Replacements in a minibinder against a Bacteroidales START-like protein

A tryptophan on a strand, flanked by polar loops and a helix rich in aspartates, marked the binding site on the target, a START-like domain-containing protein from Bacteroidales. All structures and binding effects were model predictions, and experiments might show otherwise.

Target: MERKQFQKEYPLKNVSRTALWRLISMPGGLTEWFCDKVTVDHDFYTFTWNGNQQTAKLITKHQDERIKFQWEEDEGTKHFFEMSIAKLELTGMVELIVKDVADTDDVDDSIVLWDSLIERLKRKLGLN

Starting binder: QKESEEEFMKRLERVAENAVINSKVPLFFRYVFAYFAENPDDISEEVKERVKKLAERVLKRLKEEKEKKEEEEQ

This is the structural model for those sequences.
Amino acid sequence: MERKQFQKEYPLKNVSRTALWRLISMPGGLTEWFCDKVTVDHDFYTFTWNGNQQTAKLITKHQDERIKFQWEEDEGTKHFFEMSIAKLELTGMVELIVKDVADTDDVDDSIVLWDSLIERLKRKLGLN
Amino acid sequence: QKESEEEFMKRLERVAENAVINSKVPLFFRYVFAYFAENPDDISEEVKERVKKLAERVLKRLKEEKEKKEEEEQ
């Protein structure tokens, strides 16, 4: 099955770059919205959802800017998922940018998943 | 815009089938996590029970597939 990259941008009102960075980069922050549990061993992050685990390798971490992971099953490929923070110059809003990959037939469902997770993130930030 | 419970269950059943066929069981559980976390007060008991039964079927099929692969590798 062909894998396709996709990107979603989520403008966030009244959010500091630093507050968002904690939520997307730190185990304690990620467990507030992204998953049930995160354990870290060197560069390997193990995420738990409903008792089921998936491990990713940290590829890139630039403070307050972006964090990129590669799932273990994608090792040796160019497939990653990445969360990055941008500031929209016209409005001054902070924007979360998600880049991910999915099989072509799964892209729409993967976008729905990210939209749902970001709604949870917004609630943790007091947005909506 | 939120999915209806019926729309969610249709999507979840599709994701569950792909989880077993294409080795995407963690993705299935991510969908379950996101839905329950997004709708903490609004999920009917009927949907909770259907999701639980679907998760049990996914895990059972995963165990059966692992056992078949181990037998083929011997």
């Amino acid at each position: 099955m062909e894998r396709k990259q996709f990107q979603k941008e989520y403008p966030l009102k009244n959010v500091s770059r630093t507050a968002l960075w904690r939520l997307i980069s730190m185990p304690g922050g990620l467990t507030e919205w992204f998953c049930d549990k995160v354990t870290v061993d060197h560069d390997f992050y193990t995420f738990t959802w409903n008792g089921n685990q998936q491990t990713a390798k940290l590829i890139t971490k630039h403070q307050d800017e972006r964090i990129k992971f590669q799932w273990e099953e994608d090792e040796g490929t160019k497939h990653f998922f990445e969360m990055s923070i941008a500031k929209l110059e016209l409005t001054g809003m902070v924007e979360l940018i998600v880049k991910d990959v999915a099989d072509t037939d799964d892209v729409d469902d993967s976008i729905v998943l990210w939209d749902s997770l970001i709604e949870r993130l917004k609630r943790k930030l007091g947005l909506n | 815009q939120k999915e209806s419970e019926e729309e969610f269950m249709k999507r979840l059943e599709r994701v569950a089938e792909n989880a077993v066929i294409n080795s995407k069981v963690p993705l299935f559980f991510r969908y379950v996590f996101a839905y329950f976390a997004e709708n903490p007060d609004d999920i009917s008991e009927e949907v909770k029970e259907r999701v639980k039964k679907l998760a049990e079927r996914v895990l059972k099929r995963l165990k059966e597939e692992k056992e078949k692969k181990e037998e083929e590798e011997q």

The 74-residue binder laid its second helix against this tryptophan, target Trp49. Each mutant was made from and compared with the reference, the best design so far. All replacements were in the binder and were carried forward only where stated.

(1) Asn18Arg/Ile21Thr/Pro26Ser/Phe33Tyr changed an asparagine grazing target Asp106, an unengaged isoleucine, a proline against target Gln54 and a phenylalanine against target residues 33–36 and Trp49. The mutant gained greatly in predicted affinity and became the reference. Arg18 formed salt bridges with target Asp106 and Asp109, Ser26 hydrogen-bonded to target Gln54, and Tyr33 to target Arg120 and the Trp33 backbone. These polar additions plausibly shared the credit.

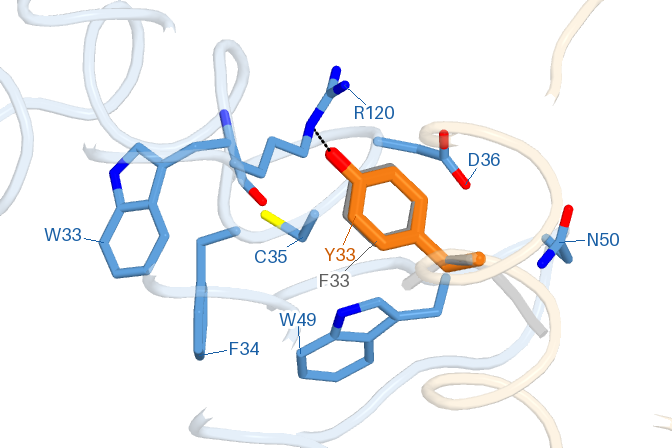
Phe33Tyr, with the old side chain gray, the new one orange, and target residues including Trp33, Trp49 and Arg120 blue. The close-ups each come from a single predicted structure, whose polar contacts are dashed; the description keeps to bonds found in a majority of the models.

(2) Ser26Asn/Leu27Gly/Tyr33Ala/Glu38Tyr altered residues contacting target Gln54, Asp106, Trp49 and Arg123, respectively. Probably, it left the binder binding far less tightly. No reliable pose emerged; removing the ring at 33 and putting flexible glycine in a helix were possible causes.

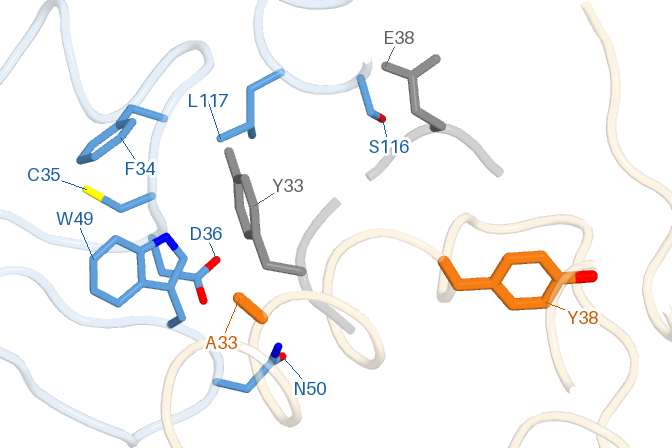
Tyr33Ala and Glu38Tyr, overlaid on the earlier pose, with target Phe34, Trp49 and Ser116.

(3) Arg11Ile/Tyr31His/Tyr33Phe/Tyr35Leu replaced two partners of target Asp109, the ring against target Trp49 and an unengaged tyrosine. The result was likely on par with the reference, which stood. The salt bridge and hydrogen bonds of these residues disappeared, but Phe33 kept the tyrosine's packing, suggesting that the ring mattered more than its hydroxyl.

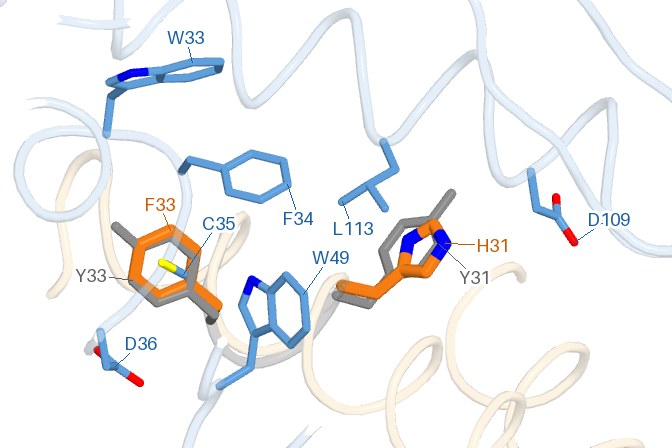
Tyr33Phe and Tyr31His with target Trp49, Asp109 and Leu113.

(4) Phe29Glu/Arg30Lys changed two residues lying against target Trp49, the arginine also pairing with target Asp100. With these replacements, the binder was modelled to bind much more loosely. Glu29 hydrogen-bonded to target Asn50 but left the tryptophan, and the shorter Lys30 lost target Asp100 and Trp71. Either loss could have been responsible.

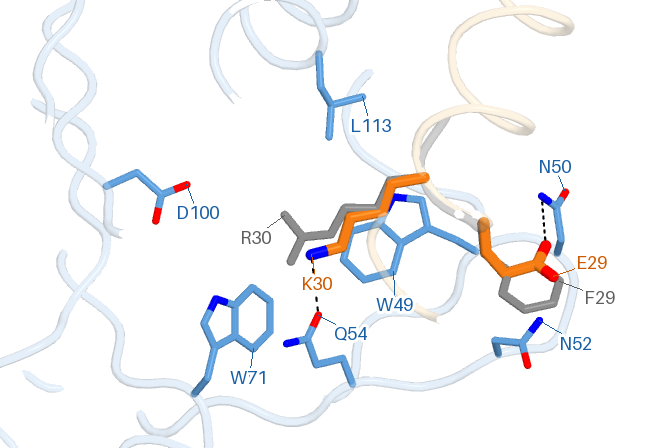
Arg30Lys and Phe29Glu with target Trp49, Asn50 and Asp100.

(5) Tyr31Phe/Phe36Tyr removed a hydroxyl bonded to the backbone of target Asp109 and added one to a ring without lasting contacts. Afterwards the binder showed a predicted gain in affinity and became the reference. Phe31 still rested on target Asp109, Val112 and Leu113, while Tyr36 only brushed target Asn50. The contacts did not explain the gain.

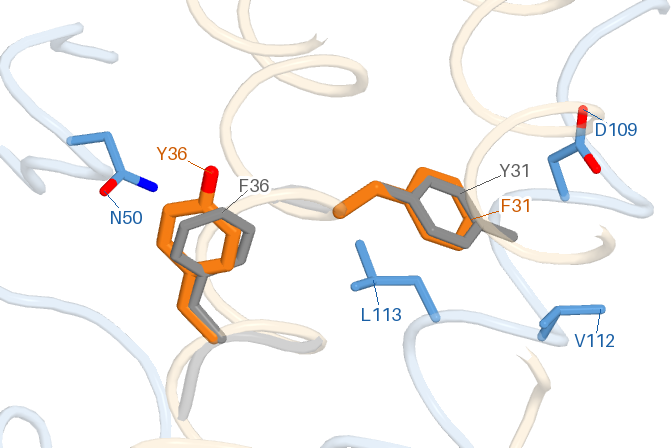
Tyr31Phe and Phe36Tyr with target Asn50, Asp109, Val112 and Leu113.

(6) Lys24Arg/Arg30Asp replaced a lysine paired with target Asp103, Asp105 and Asp106 and an arginine paired with target Asp100. The mutant lost much of its computed affinity. It could not be placed confidently, but Asp30 may have been repelled by the arginine's former partner.

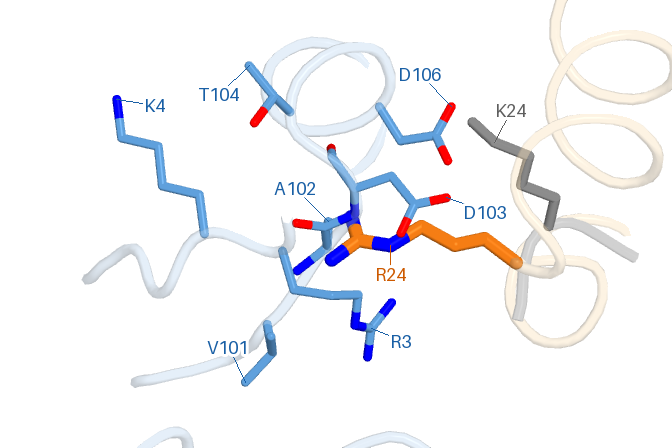
Lys24Arg, overlaid on the earlier pose, with target Arg3, Asp103 and Asp106.

(7) Leu27Met/Phe31Val/Ala34Gln/Glu38Asp altered residues beside Asp106, Leu113, Ser116 and Arg123, respectively, along the target helix. It probably left binding just as tight, and the reference stayed. Val31 gave up most of the ring's packing, while Met27 and Gln34 packed more widely and Asp38 paired with target Arg120 and Arg123, perhaps compensating.

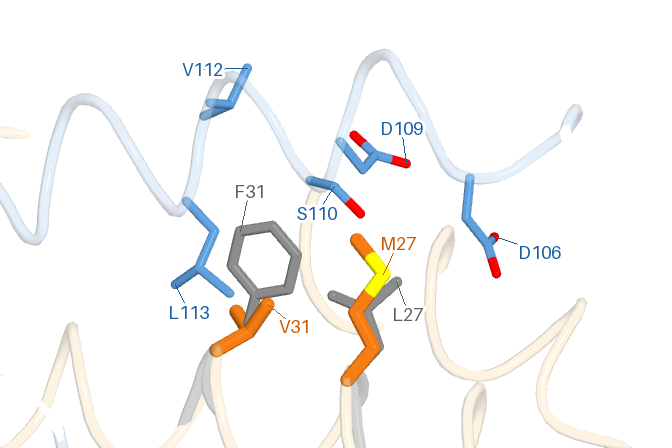
Leu27Met and Phe31Val with target Asp106, Asp109 and Leu113.

(8) Asn22Pro/Ser23Asn/Arg30Gln/Ala34Leu changed an unengaged asparagine, a serine bonded to target Arg3 and Glu73, the partner of target Asp100 and an alanine skimming the target helix. This was likely a better binder and became the reference. Pro22 met target Glu73, Asn23 hydrogen-bonded to target Gln54, Glu73 and Asp74, and Leu34 lay against target Ser116 and Arg120. Together these apparently outweighed the lost salt bridge.

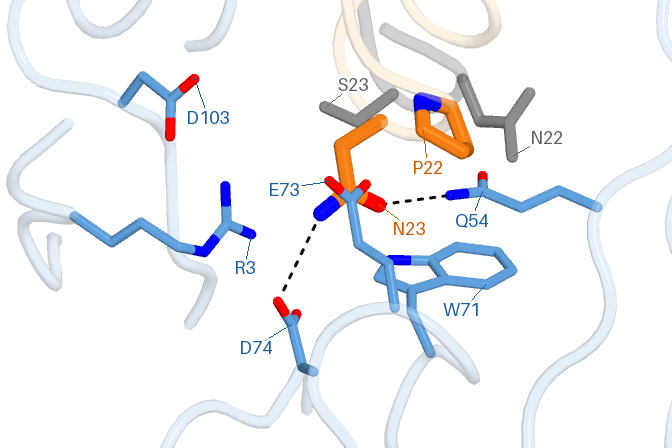
Ser23Asn and Asn22Pro with target Gln54, Glu73 and Asp74.

(9) Ser26Met/Gln30Leu/Tyr33Val/Leu59Phe replaced a serine bonded to target Gln54, two neighbours of target Trp49 and a leucine grazing target Asn52. Once so changed, the binder was expected to bind far more loosely. Met26 traded its hydrogen bond for packing, and Val33 lost target residues 33–36 and Arg120, presumably being too short to reach them.

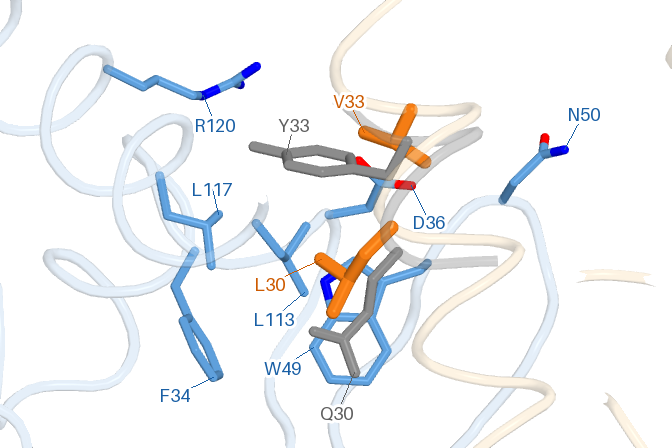
Tyr33Val and Gln30Leu with target Phe34, Trp49 and Leu113.

(10) Arg14Leu/Arg18Lys/Phe29Asp/Leu34Ile altered two arginines paired with target Asp109 and residues resting on target Trp49 and Ser116. The binder then showed a predicted loss in affinity. Lys18 retained its salt bridges and Ile34 still packed, but Leu14 disengaged and Asp29 set a charge against the tryptophan, making these two the likelier causes.

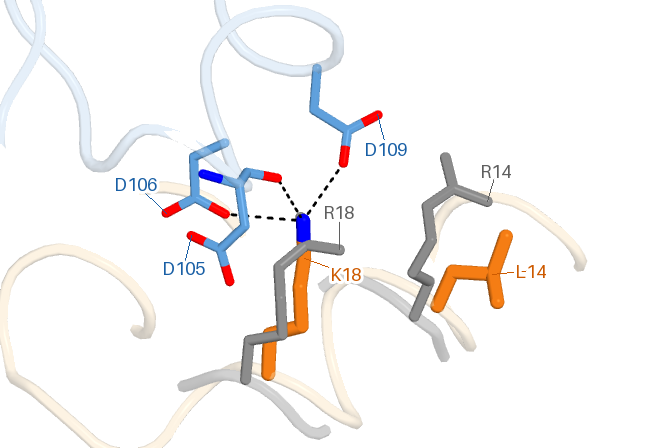
Arg18Lys and Arg14Leu with target Asp105, Asp106 and Asp109.

(11) Arg14Asn/Asn23Tyr/Val25Thr/Gln30Ile changed residues adjoining target Asp109, Glu73, Asn52 and Trp49, respectively. The mutant lost modelled affinity. Thr25 and Ile30 preserved their contacts, but Asn14 made none steadily, and Tyr23 exchanged the asparagine's side-chain bonds for one to target Ser110. Poorer polar pairing was a plausible reason.

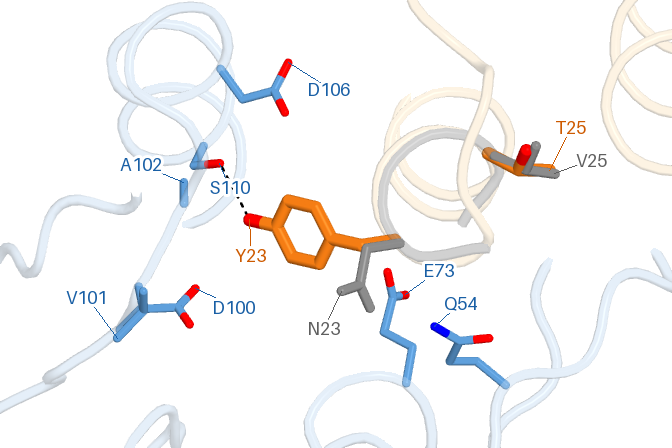
Asn23Tyr and Val25Thr with target Gln54, Glu73 and Ser110.

(12) Asn23Ile/Leu34Val/Ala37Gln/Glu38Tyr replaced the asparagine bonded to target Gln54, Glu73 and Asp74 and three residues near target Arg120. Probably, it left the binder binding less tightly. Ile23 could hydrogen-bond only through its backbone and Tyr38 formed no salt bridges, losses that a bond from Gln37 to target Arg120 seemingly failed to offset.

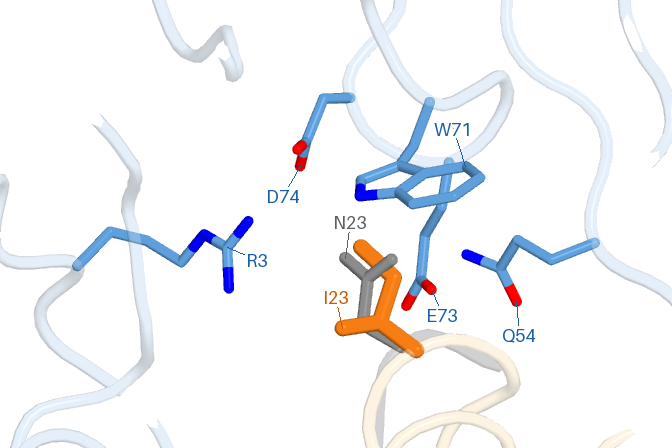
Asn23Ile with target Gln54, Trp71, Glu73 and Asp74.

(13) Arg11Tyr/Leu27Met/Phe29Ile/Tyr33Asn altered partners of target Asp109 and Asp106 and both rings on target Trp49. The result was likely a far poorer binder. Tyr11 forfeited the salt bridge, and Asn33 bonded to target Asn50 instead of reaching target residues 33–36. The latter seemed more important, as mutant 3 had tolerated losing Arg11.

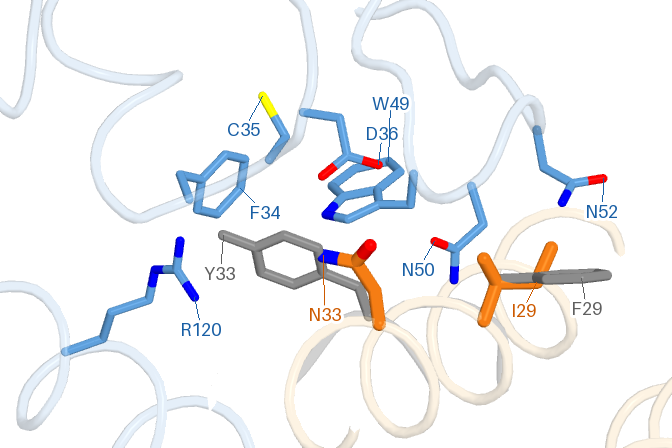
Tyr33Asn and Phe29Ile with target Trp49, Asn50 and Asn52.

(14) Arg11Met/Asn23Gln/Phe29Tyr/Glu38Tyr changed residues engaging target Asp109, Glu73, Trp49 and Arg123, respectively. With these in place, the binder was predicted to bind more loosely. Tyr29 kept its packing, but positions 11 and 38 lost their salt bridges. Gln23 touched target Glu73 without hydrogen bonds, suggesting that the longer amide fitted poorly.

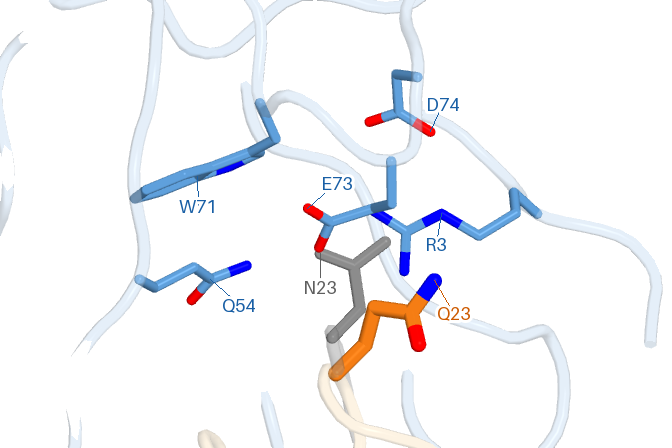
Asn23Gln with target Gln54, Glu73 and Asp74.

(15) Arg14His/Gln30Met/Leu34Phe/Glu38Leu replaced partners of target Asp109 and Trp49 and two residues against target Arg120. Afterwards the binder showed a large computed loss in affinity. Met30 packed as before, but binder Phe34 lost the arginine, and His14 and Leu38 made only glancing contacts. Losing salt bridges from both binder helices probably contributed.

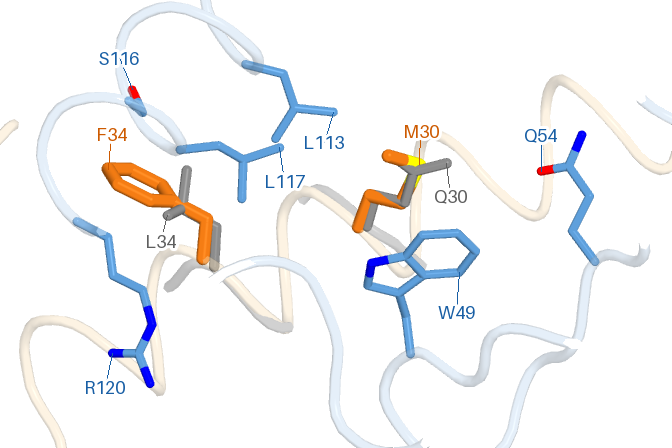
Gln30Met and Leu34Phe with target Trp49, Ser116 and Arg120.

(16) Arg18Tyr/Pro22Arg/Leu27Asn/Val32Ala altered an arginine paired with target Asp106 and Asp109 and residues resting on target Glu73, Asp106 and Asn50. The mutant lost heavily in predicted affinity. Arg22 paired with target Asp103 and Asp105, apparently too little to offset the salt bridges missing at Tyr18 and the bonds Asn23 lost to target Gln54 and Glu73.

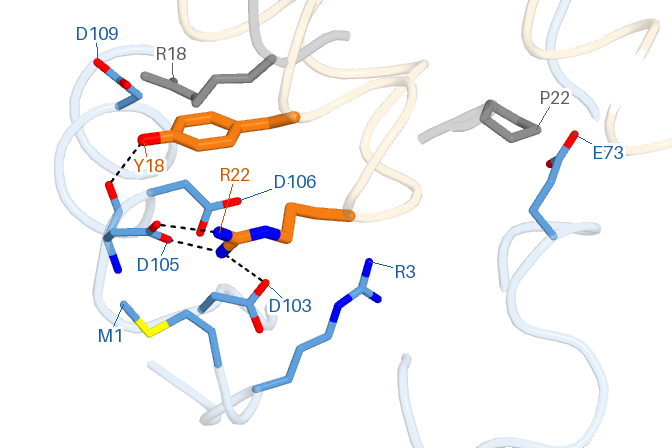
Arg18Tyr and Pro22Arg with target Glu73, Asp103, Asp105 and Asp106.

(17) Val15Glu/Pro22Arg/Val25Gln/Tyr33Leu changed neighbours of target Asp109, Glu73, Asn52 and Trp49, respectively. It probably left binding much weaker. Without a dependable pose, repulsion between Glu15 and target Asp109 and the missing ring at 33 remained conjectures.

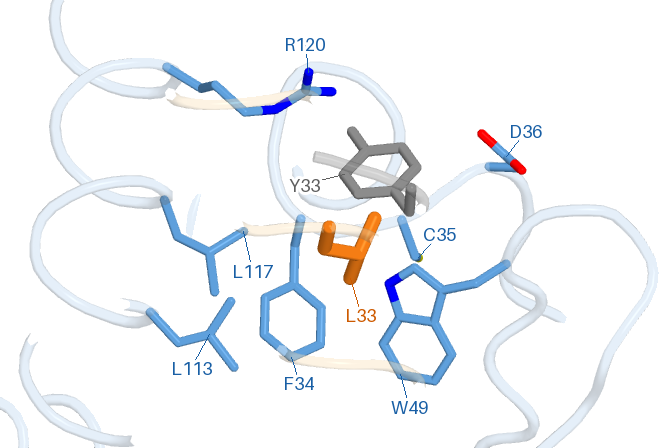
Tyr33Leu with target Phe34, Trp49 and Arg120.

(18) Phe29Trp/Gln30Lys/Leu34Val/Glu38Arg replaced two residues on target Trp49 and two on target Arg120. This was likely a poorer binder than the reference. Lys30 bonded to target Gln54 and Val34 still packed, but Trp29 left the target tryptophan. Arg38 disengaged, possibly repelled by target Arg120 and Arg123.

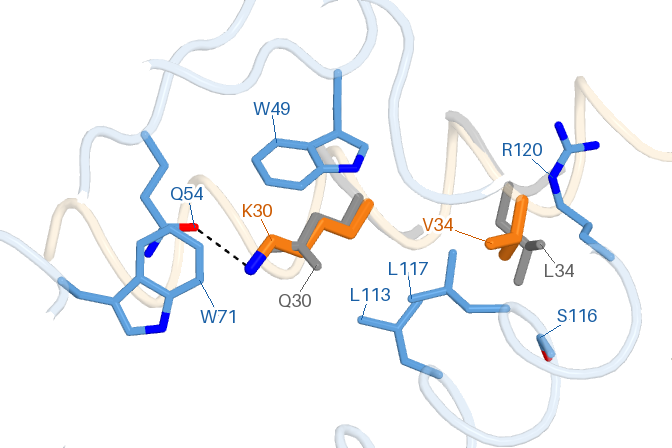
Gln30Lys and Leu34Val with target Trp49, Gln54 and Leu113.

The best design was mutant 8, which also carried the replacements of mutants 1 and 5 and was predicted to bind far better than the start.

Final binder: QKESEEEFMKRLERVAERAVTPNKVSLFFQFVYLYYAENPDDISEEVKERVKKLAERVLKRLKEEKEKKEEEEQ

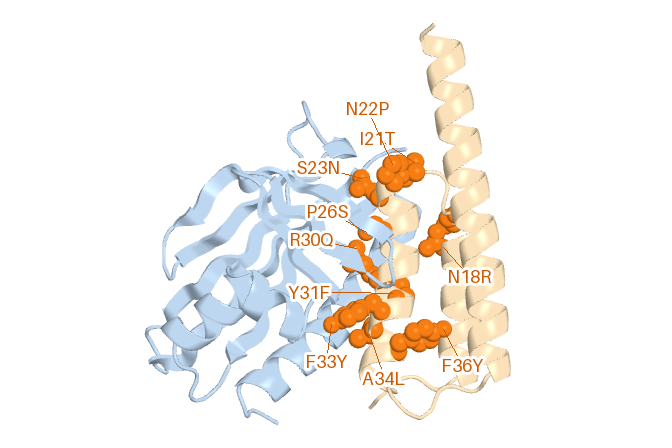
The final complex, with the target pale blue, the binder pale orange and side chains differing from the start as orange spheres.

The predictions favored an aromatic centre on the binder: tyrosine or phenylalanine at 33, between target Trp49 and residues 33–36, and phenylalanine at 29 beside the same tryptophan. They favored positive side chains at binder positions 14, 18 and 24, facing target Asp103, Asp105, Asp106 and Asp109, and an acid at 38, facing target Arg120 and Arg123. Binder Asn23 and Ser26 suited the polar patch of target Gln54, Glu73 and Asp74, while binder Gln30, Phe31 and Leu34 packed along the target helix, with some latitude at 31 and 34.

The predictions disfavored non-aromatic residues at binder position 33, acids at 29 or 30, substitutes for Asn23, and loss of the charges at 14, 18 or 38. Because every mutant combined replacements, these preferences remained inferences.